# Fitting a helical minibinder to thioredoxin

The surface around the active site of thioredoxin offers no deep pocket. A binder has to cover exposed nonpolar side chains while finding partners for any backbone polar groups it hides from water. The target here was a thioredoxin from Actinomycetes, and the binder was a 72-residue helical protein.

Target sequence: MAPKPVDALTETAFPDRVLAAETPVLIQFWAPWCAPCRMMTPIVEQIAEEQKGHLDVVKVNVDDEPALAIQHGVSSIPAFIVYADGERKEQWVGASPKPVLERTLAAYLR

Starting binder: DRDRDRERRRARILPRILFNINILYHLRELITSLLRGGVRSESDRELLAFDAEQFRLSFPEFIESAREFAAQ

The predicted pose of the binder on its target:
């Protein structure tokens, strides 16, 4: 059974969906023309399903939301940001296999 | 008109080219670091294959976007 797609995040929704969130939020910055981003799609969908209730996962299409990309200093994709308690806790660039991503996220899944 | 249309197309394509260059640069750095550190475990081999596949898929997208920009 396939996991559900990850929700798209807009600049308008960012305060409520990310800053006011009660669980940590993983944000993936991506674009349709970005092959490494597409490789990450099933991985982040699996993690979103597995960590439902403990981690929220959203994605930002940089073509649609350039302001969010600029605000977060995103100059390469895929880029990932973890927010917790309204604060940016971690930011990095590059696709990775699922176990590597899970290890990065482990600190925030308490 | 024709000049405005060309500028609009360039404005759409240029950011993609810049992102694609940054993607390739990042992949080069990851692959180079892994190779210099030594590929000694199955995990290292799997990571190398993952990064190489990303490079394989990303290079044509950069080429196509660059060709599209040059054709404006």
């Amino acid at each position: 059974m396939a996991p559900k797609p990850v929700d798209a995040l807009t600049e308008t929704a960012f305060p409520d969906r990310v800053l006011a969130a009660e669980t940590p939020v993983l944000i993936q910055f991506w674009a349709p023309w970005c092959a490494p981003c597409r490789m990450m799609t099933p991985i982040v969908e699996q993690i979103a399903e597995e960590q439902k209730g403990h981690l929220d996962v959203v994605k930002v299409n940089v073509d649609d939301e350039p302001a969010l990309a600029i605000q977060h200093g995103v100059s390469s994709i895929p880029a990932f940001i973890v927010y917790a308690d309204g604060e940016r806790k971690e930011q990095w660039v590059g696709a990775s296999p699922k176990p590597v991503l899970e290890r990065t996220l482990a600190a925030y899944l308490r | 008109d024709r000049d405005r249309d060309r500028e609009r197309r360039r404005a759409r394509i240029l950011p993609r080219i810049l992102f694609n260059i940054n993607i390739l640069y990042h992949l080069r750095e990851l692959i180079t670091s892994l190779l210099r550190g030594g590929v000694r475990s199955e995990s290292d081999r799997e990571l190398l294959a993952f990064d190489a596949e990303q490079f394989r898929l990303s290079f044509p997208e950069f080429i196509e976007s660059a060709r599209e920009f040059a054709a404006q």

All structures and outcomes below came from a structural model, so they are plausible predictions that no experiment has checked. Each variant was made by one or more swaps in the parent sequence, meaning the best binder design up to that point.

## The surface around target P36 and M39

Q54L, in the binder's second helix, was predicted to destabilize the complex severely. The glutamine had rested against target P36 and M39, but with leucine the model could not place the binder reliably. Leucine would ordinarily suit such nonpolar neighbours, so the contacts did not explain the result.

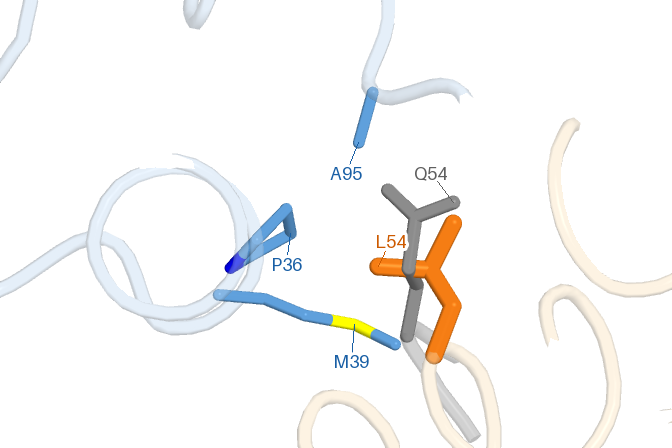
Q54L is shown with the old side chain in gray, the new one in orange, and target P36, M39 and A95 in blue. Here and below, any dashes link polar atoms that lie close in one sampled model; the discussion ignores those that don't recur across predictions.

L27Y, in the first helix, gave a far poorer predicted binder. The leucine had only grazed target P36, and the variant had no dependable binding geometry. There may have been too little room for tyrosine's larger ring.

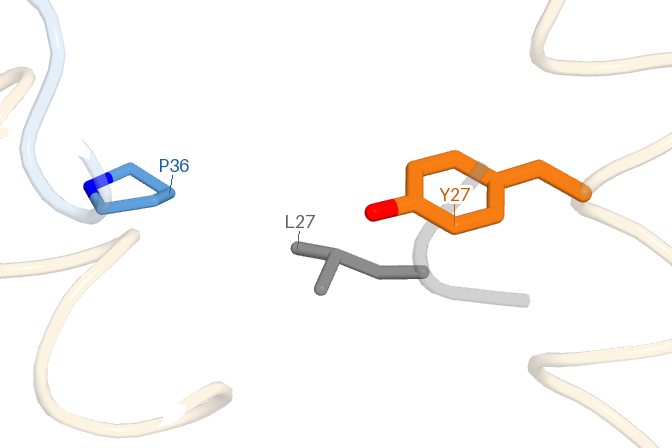
The L27Y variant is overlaid on the earlier design's pose, beside target P36.

F50M was also predicted to destabilize the complex greatly. From the second helix, the phenylalanine had lain across target M39, A95, S96 and P97. Trading that broad ring for a flexible chain, with nothing else changed, left the binder's placement uncertain. The starting design remained the parent sequence.

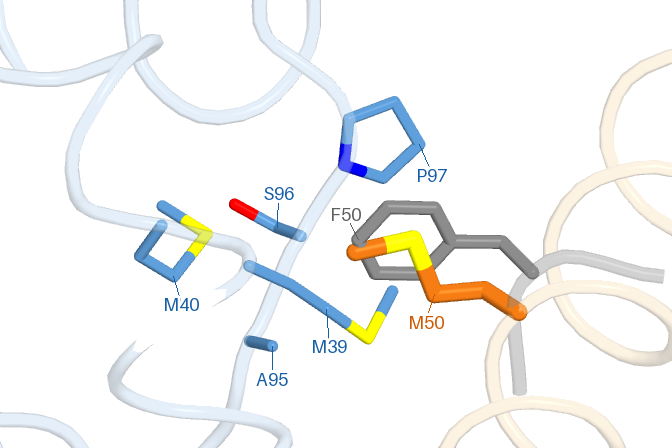
F50M is shown with target M39, M40, A95, S96 and P97.

R9T, P15T and F50M together made a better predicted binder, which became the parent sequence. Binder M50 touched target M39 and P97, while positions 9 and 15 had no consistent target contact before or after. Binder E53 and L57 lost contact with target M39, and binder E61 exchanged its salt bridge to target R38 for packing against target W33.

Since F50M alone had fared badly, one or both threonines evidently made the difference. Proline cannot donate a backbone hydrogen bond, so removing it may have steadied the first helix, but no variant separated P15T from R9T.

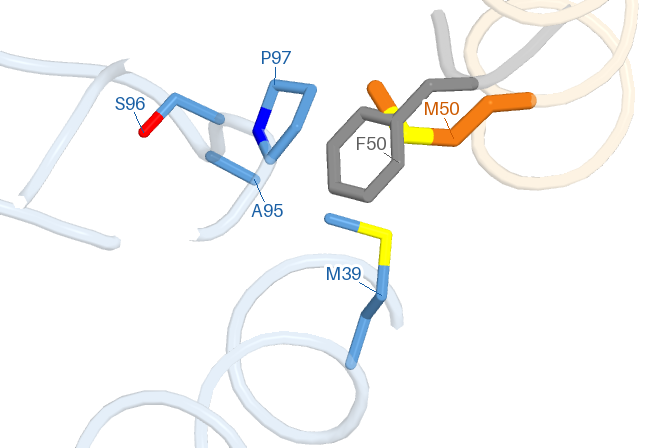
The F50M swap of this variant is shown with target M39, A95, S96 and P97.

Combining L18G, Q54L and E64D was predicted to destabilize the complex sharply. Of the replaced residues, only Q54 had consistently touched the target, at P36 and M39, and the variant could not be docked convincingly. Glycine may have loosened the first helix, and Q54L had already fared poorly alone, but the blame could not be assigned to one swap.

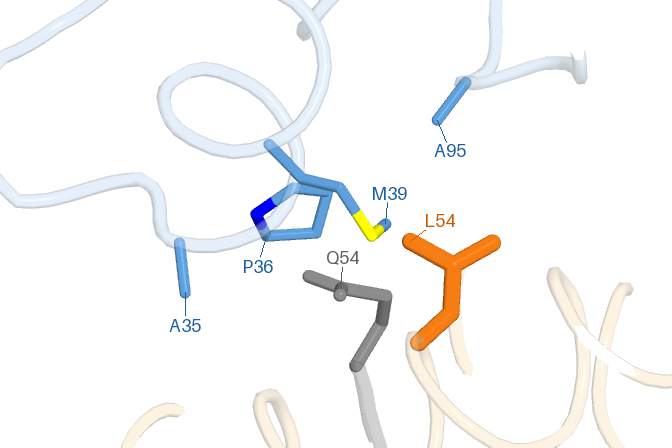
Q54L is shown with target A35, P36, M39 and A95.

## The first helix and the target strand at V93

E29G produced a much poorer predicted binder. The glutamate had made no lasting target contact, yet the variant lacked a well-defined binding mode. Because glycine makes a backbone more flexible, the swap may have weakened the helix that presented other residues to the target.

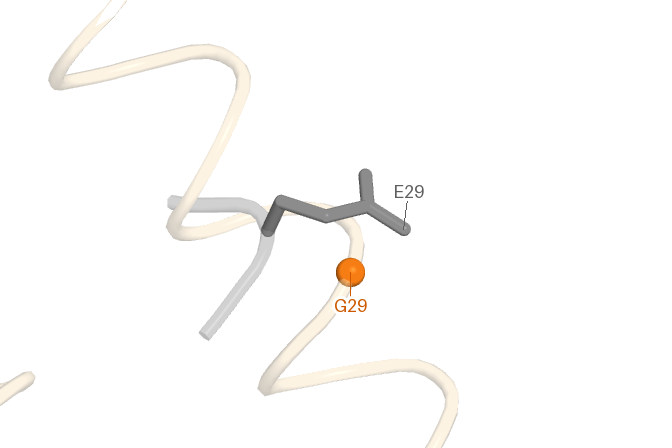
E29G is shown, with no target residue near enough to draw.

A large predicted destabilization followed H26F. The histidine had packed against target V93 and hydrogen-bonded to its backbone, whereas the variant found no reliable position. Phenylalanine keeps a flat ring but lacks the nitrogens for that bond, which suggested that the polar contact mattered.

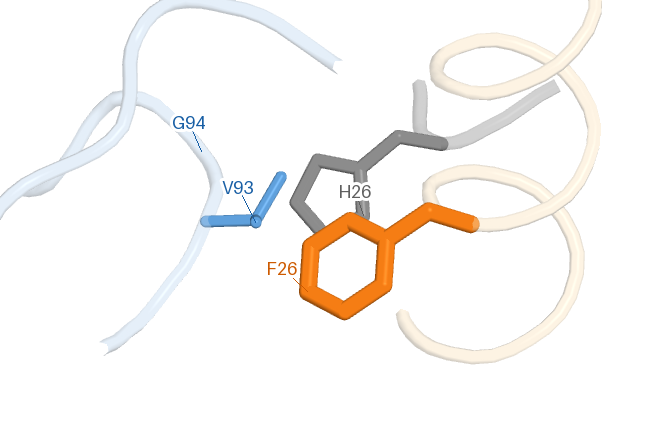
H26F is shown beside target V93 and G94.

The variant carrying H26R, M50F and P60A was a far poorer predicted binder. It altered both the histidine at target V93 and the methionine at target M39 and P97, along with a second-helix proline that had no regular target contact. No trustworthy complex emerged. Arginine can donate hydrogen bonds but may have been too long to stand in for histidine, although either other swap could have been responsible.

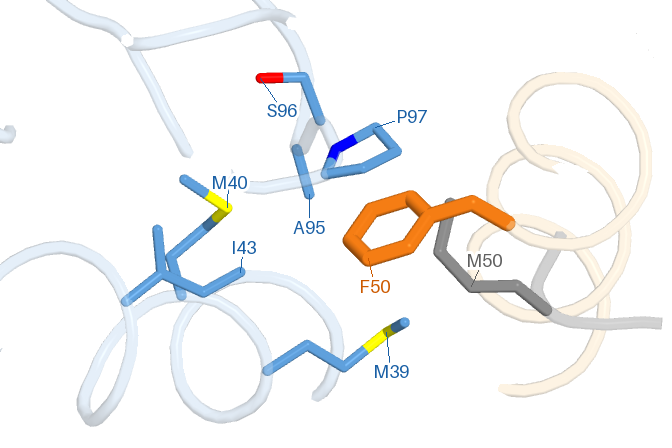
M50F is shown with target M39, M40, I43, A95, S96 and P97.

## The active-site region around target W33

I23E was predicted to destabilize the complex badly. The isoleucine, on the first helix, had nestled against target C34, P36 and I77, and with glutamate the model settled on no clear arrangement. Burying a charge among these largely nonpolar residues probably cost hydration without offering a compensating partner.

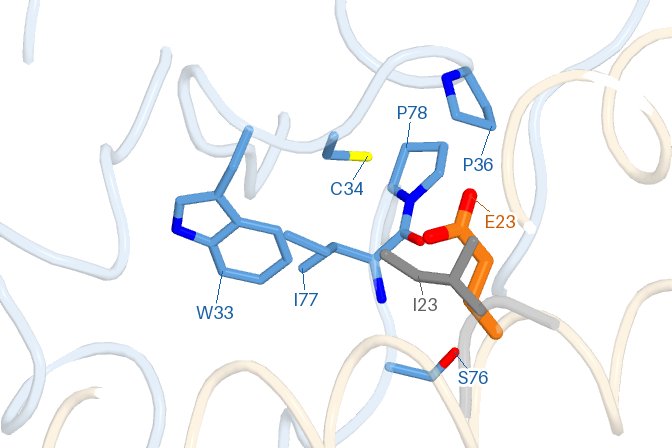
I23E is shown among target W33, C34, P36, S76, I77 and P78.

N20Q was predicted to stabilize the complex greatly and was carried into the parent sequence. Both amides packed against target W33, but glutamine is longer by one methylene group. On the second helix, binder E61 regained its salt bridge with target R38 and added a hydrogen bond to the backbone of target A35. The extra reach may have let the binder sit more favorably over the tryptophan, with effects beyond the swapped position.

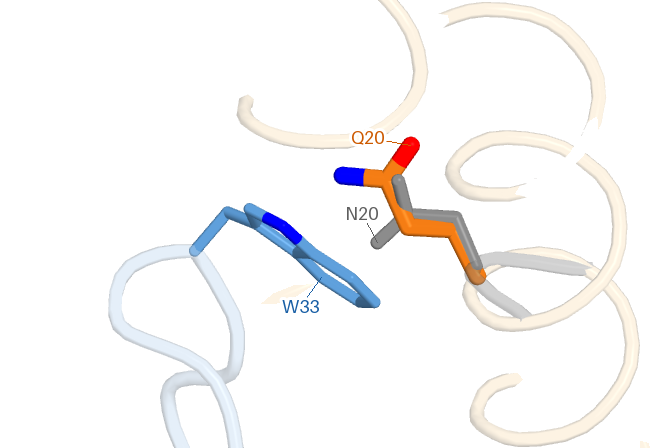
N20Q is shown beside target W33.

Together, Q54V, L57K and S58Y yielded a much poorer predicted binder. Binder Q54 had contacted target P36 and M39, binder L57 had leaned on target A35, and binder S58 had just brushed target A35 and P36. The variant had no credible docking. Valine's low helix preference, lysine's charge and tyrosine's bulk were all possible causes.

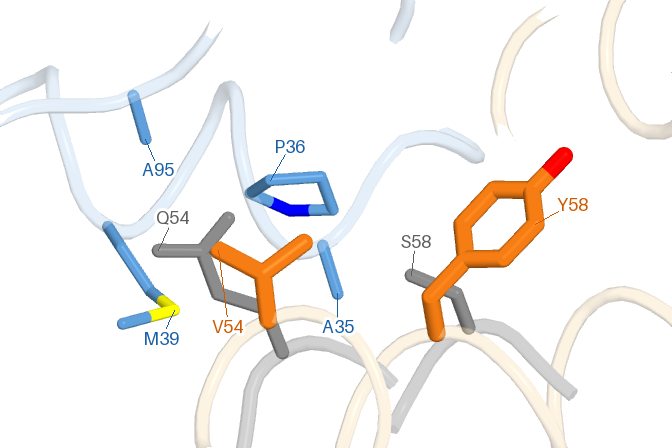
Q54V and S58Y are shown with target A35, P36, M39 and A95.

## The far end of the first helix

G37A left the predicted stability of the complex about the same and was not kept. Neither residue engaged the target consistently, and alanine's greater helix preference brought no evident benefit here.

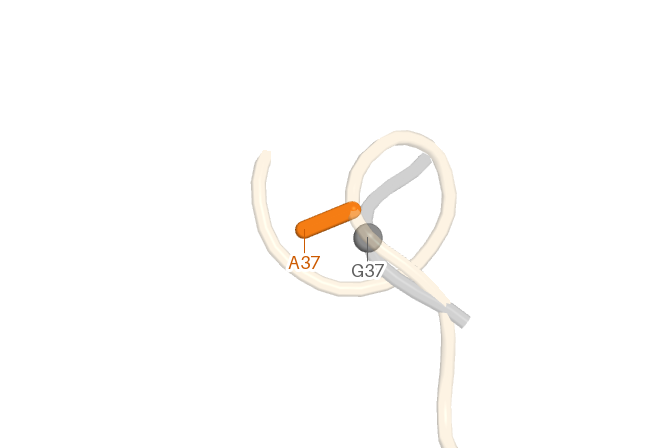
G37A is shown, with no target residue within drawing distance.

R36A made neither a better nor a poorer predicted binder, so the parent sequence stood. Neither the arginine nor the alanine held a contact with the target, and this binder charge appeared dispensable.

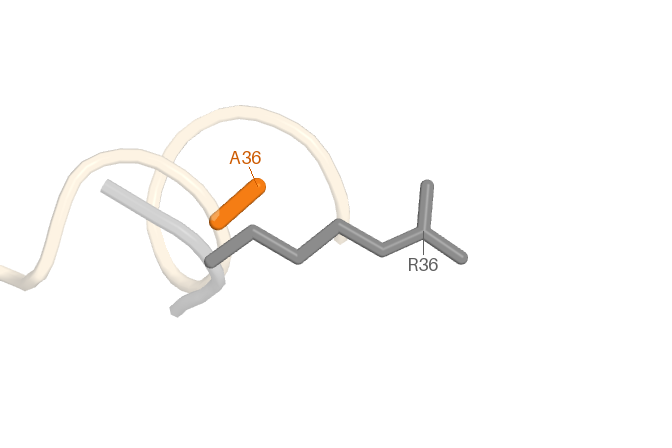
R36A is shown, with no target residue close enough to include.

## The second helix over target M39

M50A was predicted to destabilize the complex substantially. Methionine had reached target M39 and P97, whereas alanine kept no persistent contact. Its methyl group was probably too short to cover this nonpolar patch.

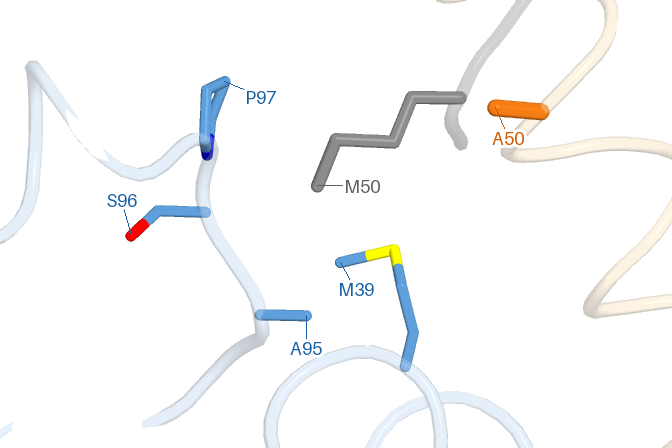
M50A is shown with target M39, A95, S96 and P97.

Q54W gave a far poorer predicted binder. Tryptophan retained the contacts with target P36 and M39 and also reached target A95, but binder I23 lost its packing against target P36. The bulky ring may have gained its own contact by propping the first helix away.

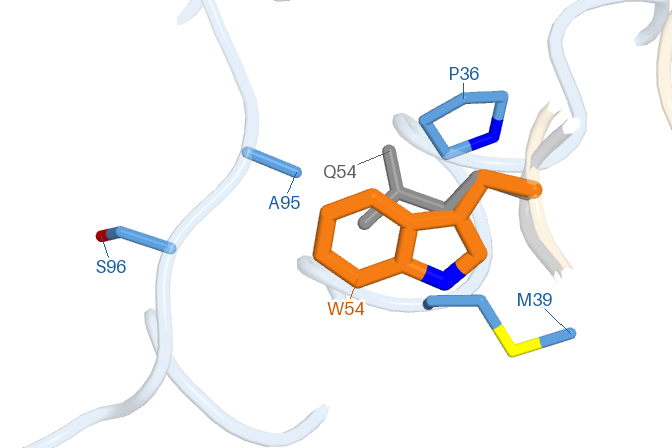
Q54W is shown with target P36, M39, A95 and S96.

Q54L, made in the current parent sequence, was predicted to stabilize the complex and was kept. Leucine touched target P36 and M39 just as glutamine had, plausibly matching their nonpolar character at a similar size. The same swap had been very damaging in the starting design, so its value depended on the background, which now included R9T, P15T, N20Q and F50M.

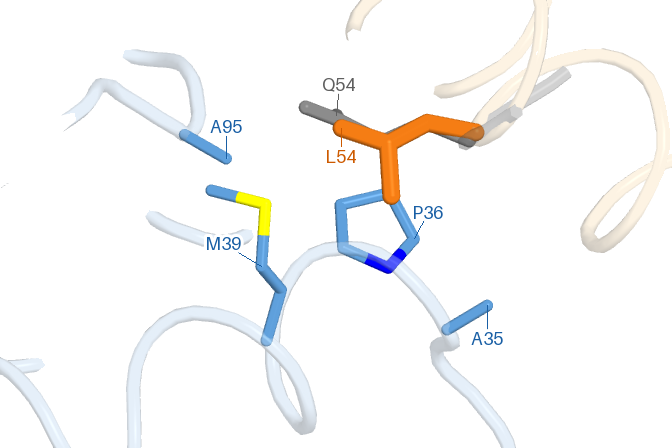
Q54L is shown beside target A35, P36, M39 and A95.

## The whole interface

The best design carried R9T, P15T, N20Q, F50M and Q54L. It was a far better predicted binder than the starting design, with a confidently modelled interface.

Final binder: DRDRDRERTRARILTRILFQINILYHLRELITSLLRGGVRSESDRELLAMDAELFRLSFPEFIESAREFAAQ

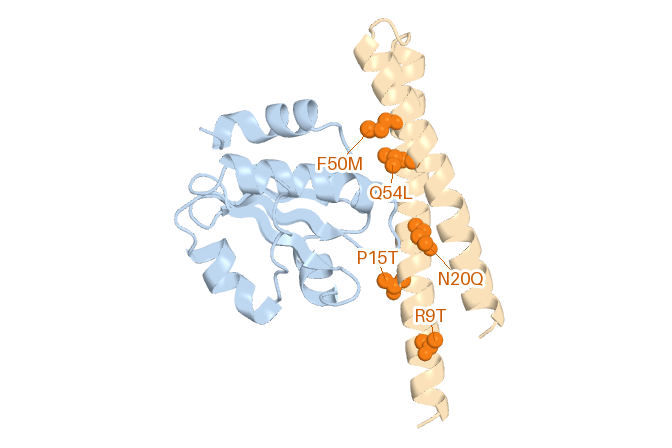
The whole final complex is shown with the target in pale blue, the binder in pale orange, and side chains that differ from the start as orange spheres.

On the binder's first helix, the predictions favored a nonpolar centre with polar residues around it. Binder I23 covered target C34, P36 and I77, while the ring of binder F19 spanned target W33, V62 and V74 through I77. Binder R16 and Q20 lay against target W33, with glutamine preferred over asparagine at position 20. Binder N22 and H26 hydrogen-bonded to the backbones of target S75 and V93, respectively.

On the second helix, the predictions favored medium-sized nonpolar side chains, M50 and L54, around target M39, though neither swap was tolerated alone in the starting design. Binder L47 and L57 extended the packing to target P97 and A35, and the acidic binder E61 paired with target R38. Binder positions 16, 19, 22, 47 and 61 were never swapped, so their roles rested on modelled contacts alone.

The predictions argued against a negative charge at binder position 23, losing the hydrogen bond at 26, large rings at 27 or 54, a very short side chain at 50, and glycine within the first helix at 29.